Designing a minibinder for a Polyangium pentapeptide repeat protein

The surface to picture is a run of loops at the C-terminal end of the target, where hydrophobic side chains lie among exposed backbone groups. It belongs to a pentapeptide repeat-containing protein from an unclassified Polyangium, and our sequence may be just one domain of it. The binder that covers it has 86 residues. All structures and outcomes here are computed, so experiments might tell a different story.

Target sequence: MIAEKVDFSGADLSWGAYTDAFMAGARFDGAKLAHADFSRTDFTGASFRDADLSGADFEHCDLRGADFTGAKLAGARFPGAKLDGVIV

Starting binder: QSKEAVKALKDYFKDDFDKLAKKYGIEGWPLDSEGGIAVFLKNLIQVMDPDDKEVKDVLERVKNYLKEHGFTKLLKALEKLLKAKQ

Predicted complex (target, then binder):
């Protein structure tokens, strides 16, 4: 899936599988992403402001420069993720 | 901060962070960057019992360490997270 700079703000993507995707600069502001599988996805510079990421899987994601301001991260997993420059 | 400074911080608090991660079920938290530490602290502060003296003690020691060793960006992030919890 290729969705660079796409605006998913307010979307409900909970429990979905979005693995091996290219989503650099995508916006997920206020999105429902609980328990989504994002494994191995490029999220460089993406926005998750006020998103619900509870239980989401970011294994091996590139999250450099991503914005998590106001995000819910309880249960989220980040094994092997790149997190340089993230905003919390 | 340099990779060496981040590694020193990680090593200094490794046992504390491991114990708290187990206590609160925090998994898969890479601590090899300031961003990784920031995400770990955000997760911890969101799920911690606000009356847990053990986690409060660790967070106070982390705050003092960040101030003493010039982790200005991470210190500001931690202070913001703690203020939002109250």
């Amino acid at each position: 899936m290729i969705a660079e700079k796409v605006d998913f703000s307010g979307a409900d993507l909970s429990w979905g599988a979005y693995t091996d995707a290219f989503m650099a600069g995508a916006r997920f502001d206020g999105a429902k992403l609980a328990h989504a599988d994002f494994s191995r996805t490029d999220f460089t510079g993406a926005s998750f402001r006020d998103a619900d990421l509870s239980g989401a899987d970011f294994e091996h994601c590139d999250l450099r420069g991503a914005d998590f301001t106001g995000a819910k991260l309880a249960g989220a997993r980040f094994p092997g993720a790149k997190l340089d420059g993230v905003i919390v | 901060q340099s990779k060496e400074a981040v590694k020193a911080l990680k090593d200094y608090f490794k046992d504390d962070f491991d114990k708290l991660a187990k206590k609160y079920g925090i998994e898969g938290w890479p601590l090899d960057s300031e961003g990784g530490i920031a995400v770990f602290l955000k997760n911890l502060i969101q799920v911690m019992d606000p009356d847990d003296k053990e986690v409060k003690d660790v967070l106070e020691r982390v705050k003092n360490y960040l101030k003493e060793h010039g982790f200005t960006k991470l210190l500001k992030a931690l202070e913001k997270l703690l203020k939002a919890k109250q």

At the start, binder Pro30 and Val39 rest against target Phe78 and Leu83, while binder Gly28 makes a backbone hydrogen bond with Phe78. Along the binder's second helix, Ala38 meets target Val88 and Val47 meets target Ala74, and Lys42, Asn43 and Gln46 hydrogen-bond to the target's backbone. Every mutation is in the binder, and each design is compared with the current lead, initially this starting sequence.

1. We begin with G36T and K80I, and predicted affinity is much lower. Binder Gly36, in helix 2, only grazes target Leu83, and Lys80, in helix 4, sits at the fringe of target Thr69 and Val88. The mutant has no reliable placement on the target. Threonine may crowd the space glycine leaves, but we cannot separate the two mutations.

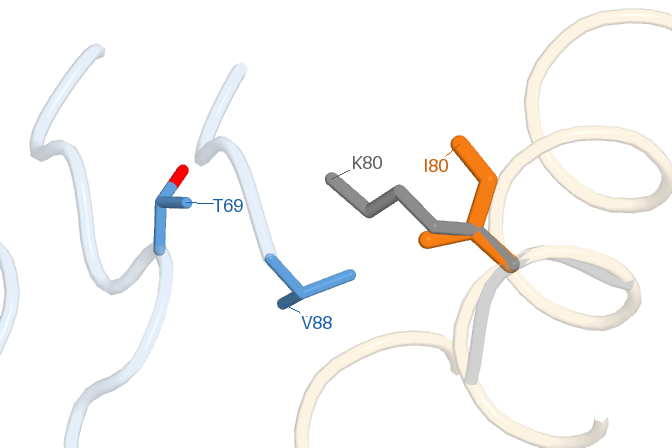
K80I is laid onto the earlier design's pose near target Thr69 and Val88, with the old side chain gray, the new one orange and target residues blue. Here and below, any dashes link polar atoms that lie close in one sampled model; the discussion ignores those that don't recur across predictions.

2. K42L is predicted to impair binding. Binder Lys42 lies against target Ala71, Leu73 and Val88 and hydrogen-bonds to the Val88 backbone. Leucine keeps the Leu73 and Val88 contacts but loses Ala71 and that bond. Binder Lys80 and Leu81 now engage Val88, while the Gly28 bond disappears. Lysine seems to suit this spot by combining a greasy stem with a polar tip.

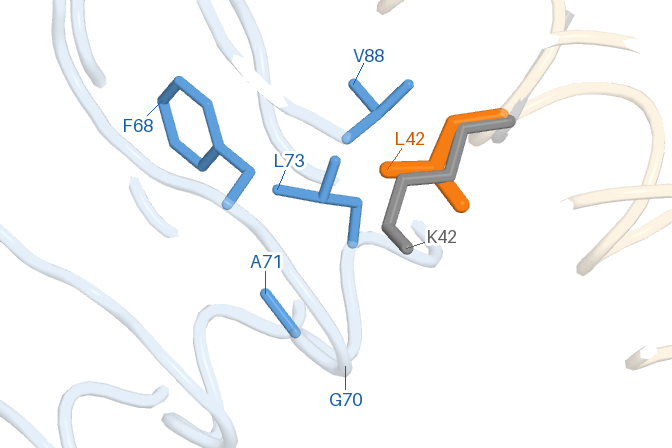
K42L is shown with target Phe68, Gly70, Ala71, Leu73 and Val88.

3. With S33I, the modelled interaction gets weaker. Ser33, in the binder loop before helix 2, brushes target Leu83 and Asp84. Isoleucine settles against Asp84, and binder Asn43 and Gln46 gain hydrogen bonds to the target backbone. Those gains don't explain the decline, though a hydrophobic group beside a charged aspartate may be a poor match.

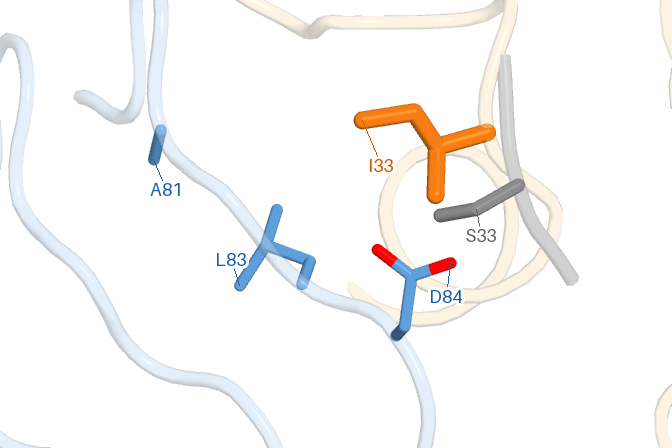
S33I is shown with target Ala81, Leu83 and Asp84.

4. G35D comes out far behind in the prediction. Binder Gly35, in helix 2, makes glancing contact with target Leu83 and Val86, and with aspartate there the complex cannot be placed with confidence. A likely reason is that both bulk and charge arrive at a close, hydrophobic approach.

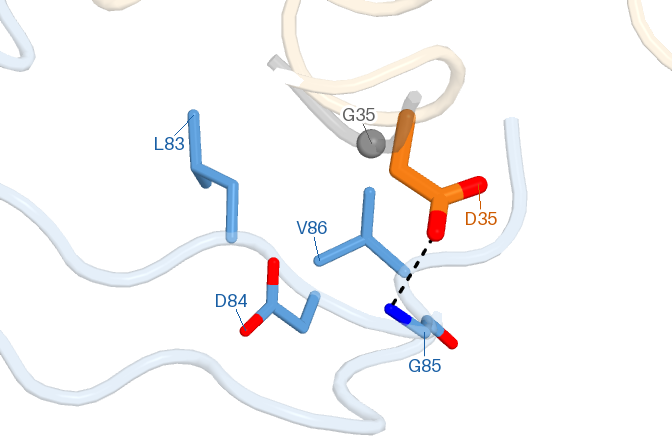
G35D is shown with target Leu83, Asp84, Gly85 and Val86.

5. Next is L81D, and predicted affinity decreases sharply. Binder Leu81, in helix 4, hardly reaches target Val88, yet the mutant has no dependable binding position. So light a contact doesn't account for this. Perhaps leucine supports the binder's own fold, which a charged residue would disturb.

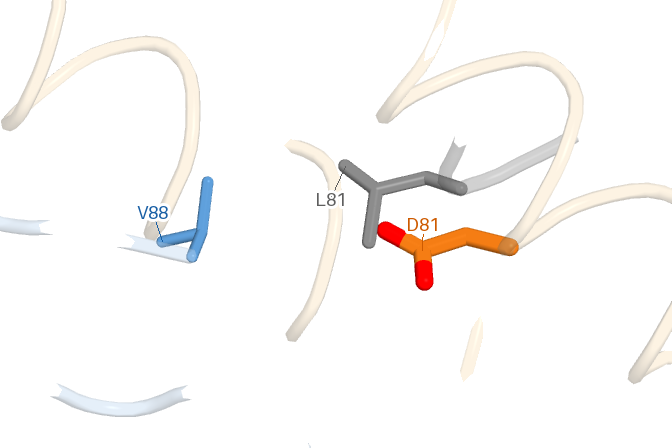
L81D is shown with target Val88.

6. E27H together with K42I is predicted to impair binding severely. Glu27, in the binder loop, skirts target Ala76, Arg77 and Phe78, and no convincing complex emerges for the mutant. Isoleucine, like leucine, lacks the tip that lets binder Lys42 bond to target Val88, but removing the negative charge near Arg77 could also contribute.

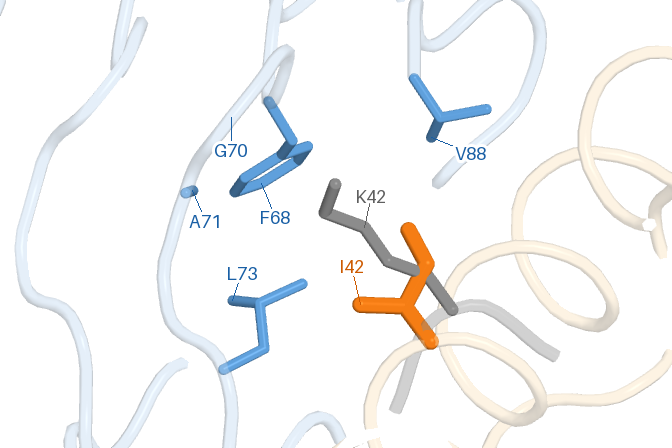
K42I is shown with target Phe68, Gly70, Ala71, Leu73 and Val88.

7. For G35M, the modelled interaction gets much weaker. Methionine is flexible and hydrophobic, a reasonable chemical partner for target Leu83 and Val86, but the light contact of glycine again gives way to an uncertain placement. Since charged and uncharged replacements both do this, the problem is probably space.

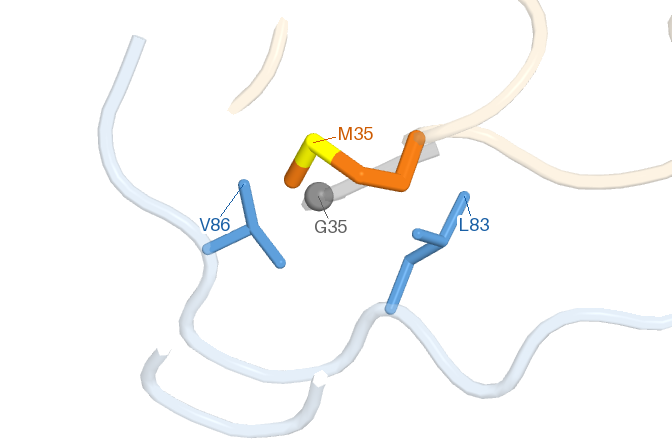
G35M is shown with target Leu83 and Val86.

8. A38V leaves predicted affinity much lower. Valine touches target Val88 just as alanine does, but binder Lys42 loses its hydrogen bond to Val88, and binder Gly28 loses its bond to target Phe78. The branched side chain may push helix 2 out of position, suggesting that alanine already fills the available room.

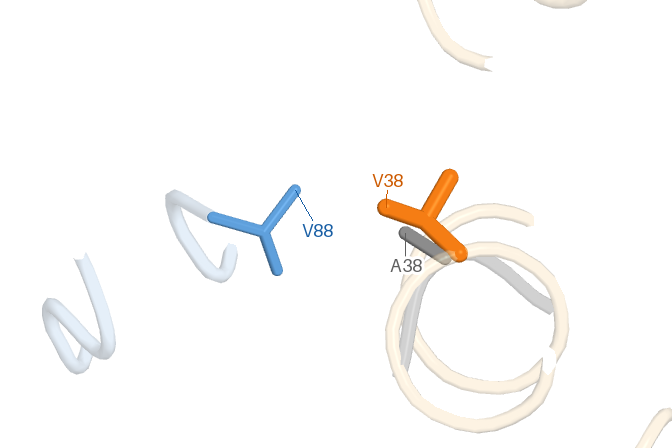
A38V is shown with target Val88.

9. Combine E27I with G35I, and the design falls far behind in the prediction. The original binder residues lightly touch the target around Arg77 and Leu83, respectively; the mutant's position is unresolved. This fits the apparent shortage of room at Gly35, so it tells us little about Glu27 itself.

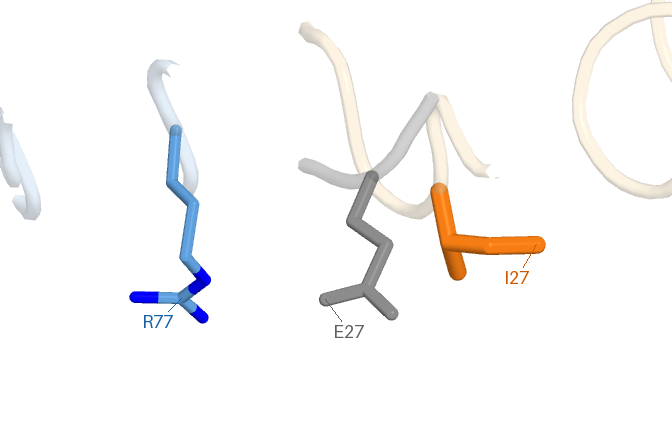
E27I is laid onto the earlier design's pose near target Arg77.

10. K80R and L81I are conservative mutations, and predicted affinity decreases. Both new residues remain at the margin of target Val88. Binder Asn43 and Gln46 gain hydrogen bonds to the target backbone, while Gly28 loses its bond to target Phe78. The contacts give no clear explanation, and either mutation could be responsible.

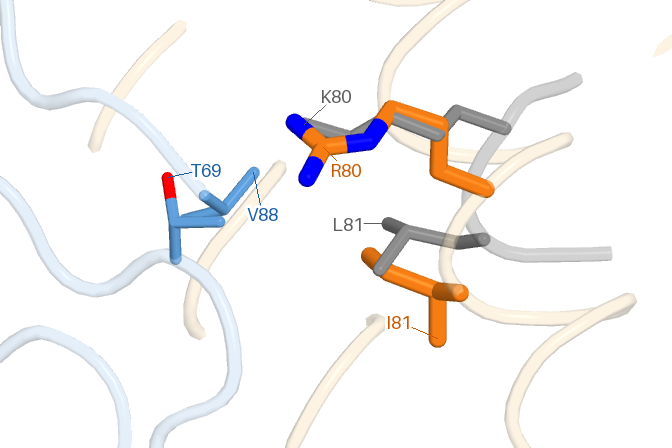
K80R and L81I are shown with target Thr69 and Val88.

11. The pair G36L and K80L is predicted to impair binding greatly. Larger hydrophobic contacts with target Leu83 or Val88 cannot be established, because the binder finds no trustworthy position. Crowding at binder position 36 is again plausible, but again Lys80 changes with it.

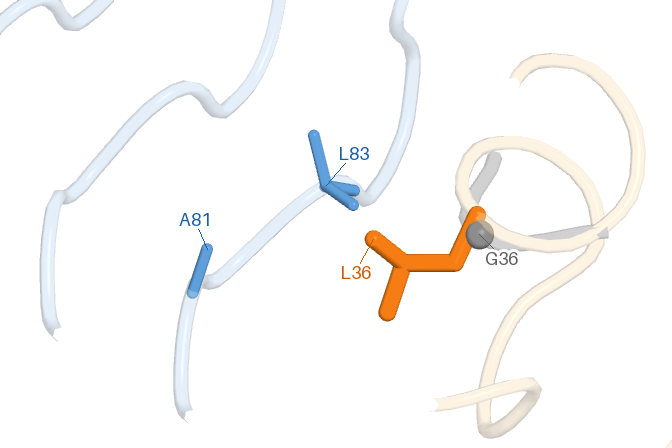
G36L is laid onto the earlier design's pose near target Ala81 and Leu83.

12. With G36A and V39A, predicted affinity is far lower. Binder Val39 normally covers target Phe78 and Leu83, and the mutant yields no well-defined complex. Trimming valine may leave a hole in this hydrophobic patch, or even a methyl group may be too much at position 36.

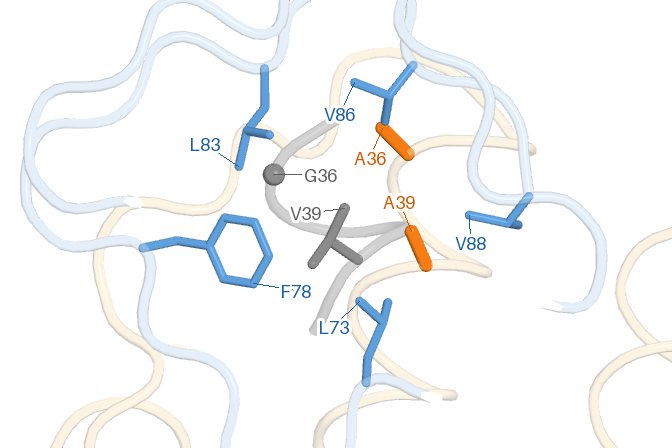
V39A and G36A are shown with target Leu73, Phe78, Leu83, Val86 and Val88.

13. N43Q is predicted to improve binding. Binder Asn43 touches target Leu73 and hydrogen-bonds to its backbone. Glutamine keeps both interactions, adds a bond to the backbone of target Ala76 and reaches target Phe78. The extra methylene apparently lets the same amide span this stretch more comfortably. This design becomes the current lead.

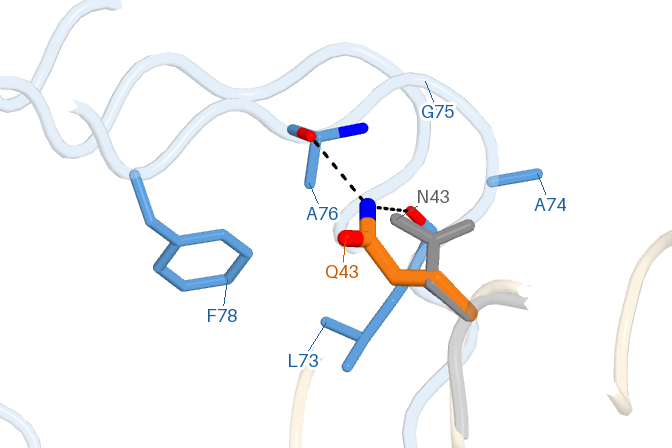
N43Q is shown with target Leu73, Ala74, Gly75, Ala76 and Phe78.

14. On that background come Q1P and W29I, and predicted affinity increases greatly. Position 1 has no lasting target contact before or after. Trp29 has none either, but Ile29 lies against target Phe78. Binder Pro30 trades target Leu83 for Gly80, Ser33 meets target Asp84, and Val39 adds target Val86, while the Gly28 bond to Phe78 is lost. Isoleucine plausibly reseats the loop, although neither mutation is tested alone. Both join Gln43 in the current lead.

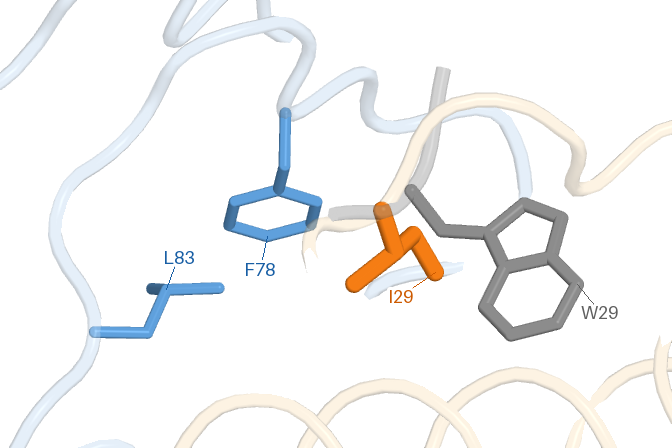
W29I is shown with target Phe78 and Leu83.

15. S33Y with the reversal Q43N makes the modelled interaction much weaker. Tyrosine stays against target Asp84, as serine does. Asparagine bonds to the backbone of target Leu73, Gly75 and Ala76, and binder Gln46 gains a bond to target Ala74, but binder Val39 loses target Val86. Extra hydrogen bonds evidently need not mean a better fit. Either the bulky ring or the shorter amide could be costly.

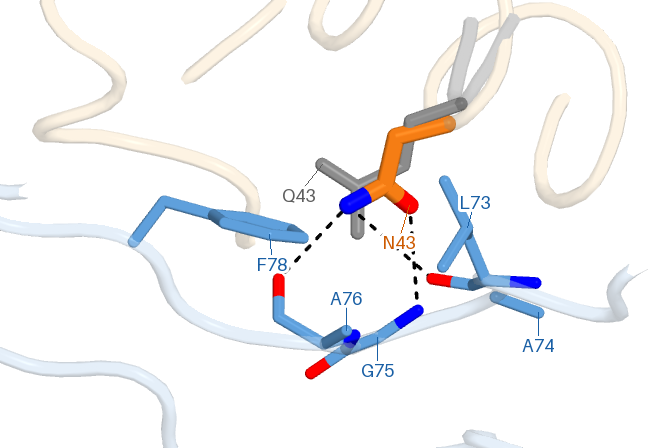
Q43N is shown with target Leu73, Ala74, Gly75, Ala76 and Phe78.

16. G28Y plus Q43L comes out behind in the prediction. Tyr28, like glycine, only skims target Phe78 and Pro79. Leu43 touches target Leu73 but cannot make glutamine's bonds to the Leu73 and Ala76 backbone. Binder Glu27 gains contact with target Arg77, while Val39 loses target Leu83. The missing amide is a plausible cause, though tyrosine may share the blame.

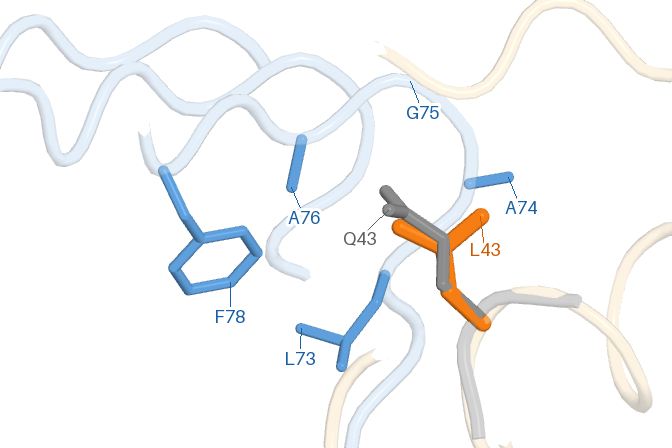
Q43L is shown with target Leu73, Ala74, Gly75, Ala76 and Phe78.

17. With S33M and L81W, predicted affinity decreases steeply. Met33 contacts target Leu83 in place of Asp84, and Trp81 presses against target Val88. The binder loop regains its earlier Gly28 bond and Pro30 contact with Leu83, but Ile29 loses target Phe78, Pro30 loses target Gly80, and Val39 loses Leu83. One or both larger side chains seem to displace the lead's hydrophobic contacts.

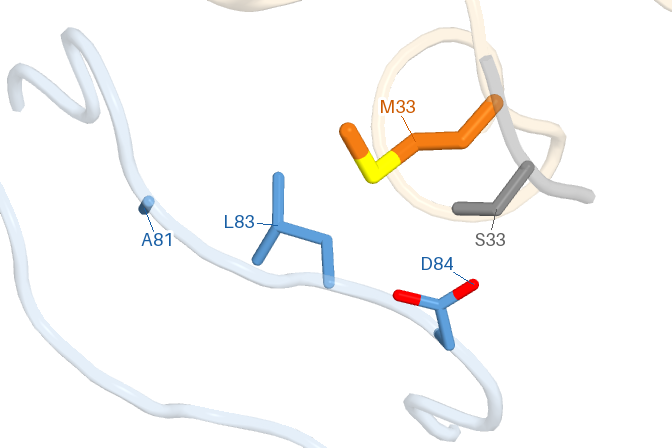
S33M is shown with target Ala81, Leu83 and Asp84.

The best design overall is design 14, carrying Q1P, W29I and N43Q. Its predicted affinity is much higher than the starting binder's, and its interface is modelled with confidence.

Final binder: PSKEAVKALKDYFKDDFDKLAKKYGIEGIPLDSEGGIAVFLKQLIQVMDPDDKEVKDVLERVKNYLKEHGFTKLLKALEKLLKAKQ

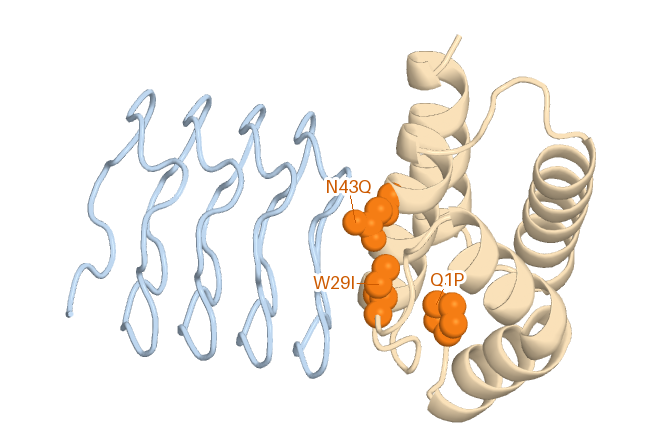
The whole final complex has the target in pale blue, the binder in pale orange and the side chains that differ from the start as orange spheres.

So what does this target want? The predictions favor compact hydrophobic side chains over its hydrophobic patch. Binder Ile29, Pro30 and Val39 gather around target Phe78, with Val39 also covering Leu83 and Val86. Binder Ala38 fits against target Val88, and Val47 against target Ala74.

They also favor long side chains with polar tips facing the exposed backbone. Binder Lys42 bonds to target Phe68 and Val88 while lying along Ala71 and Leu73. Binder Gln43 bonds to target Leu73 and Ala76, and Gln46 to target Ala71 and Leu73.

In the binder, the predictions argue against enlarging Gly35 or Ala38, putting a large hydrophobic group at Ser33, removing the polar tip of Lys42, or placing aspartate at Leu81. Keeping Gly36 and an amide at position 43 also looks prudent, though that evidence comes from paired mutations. On this surface, a light contact does not necessarily mean there is room to fill.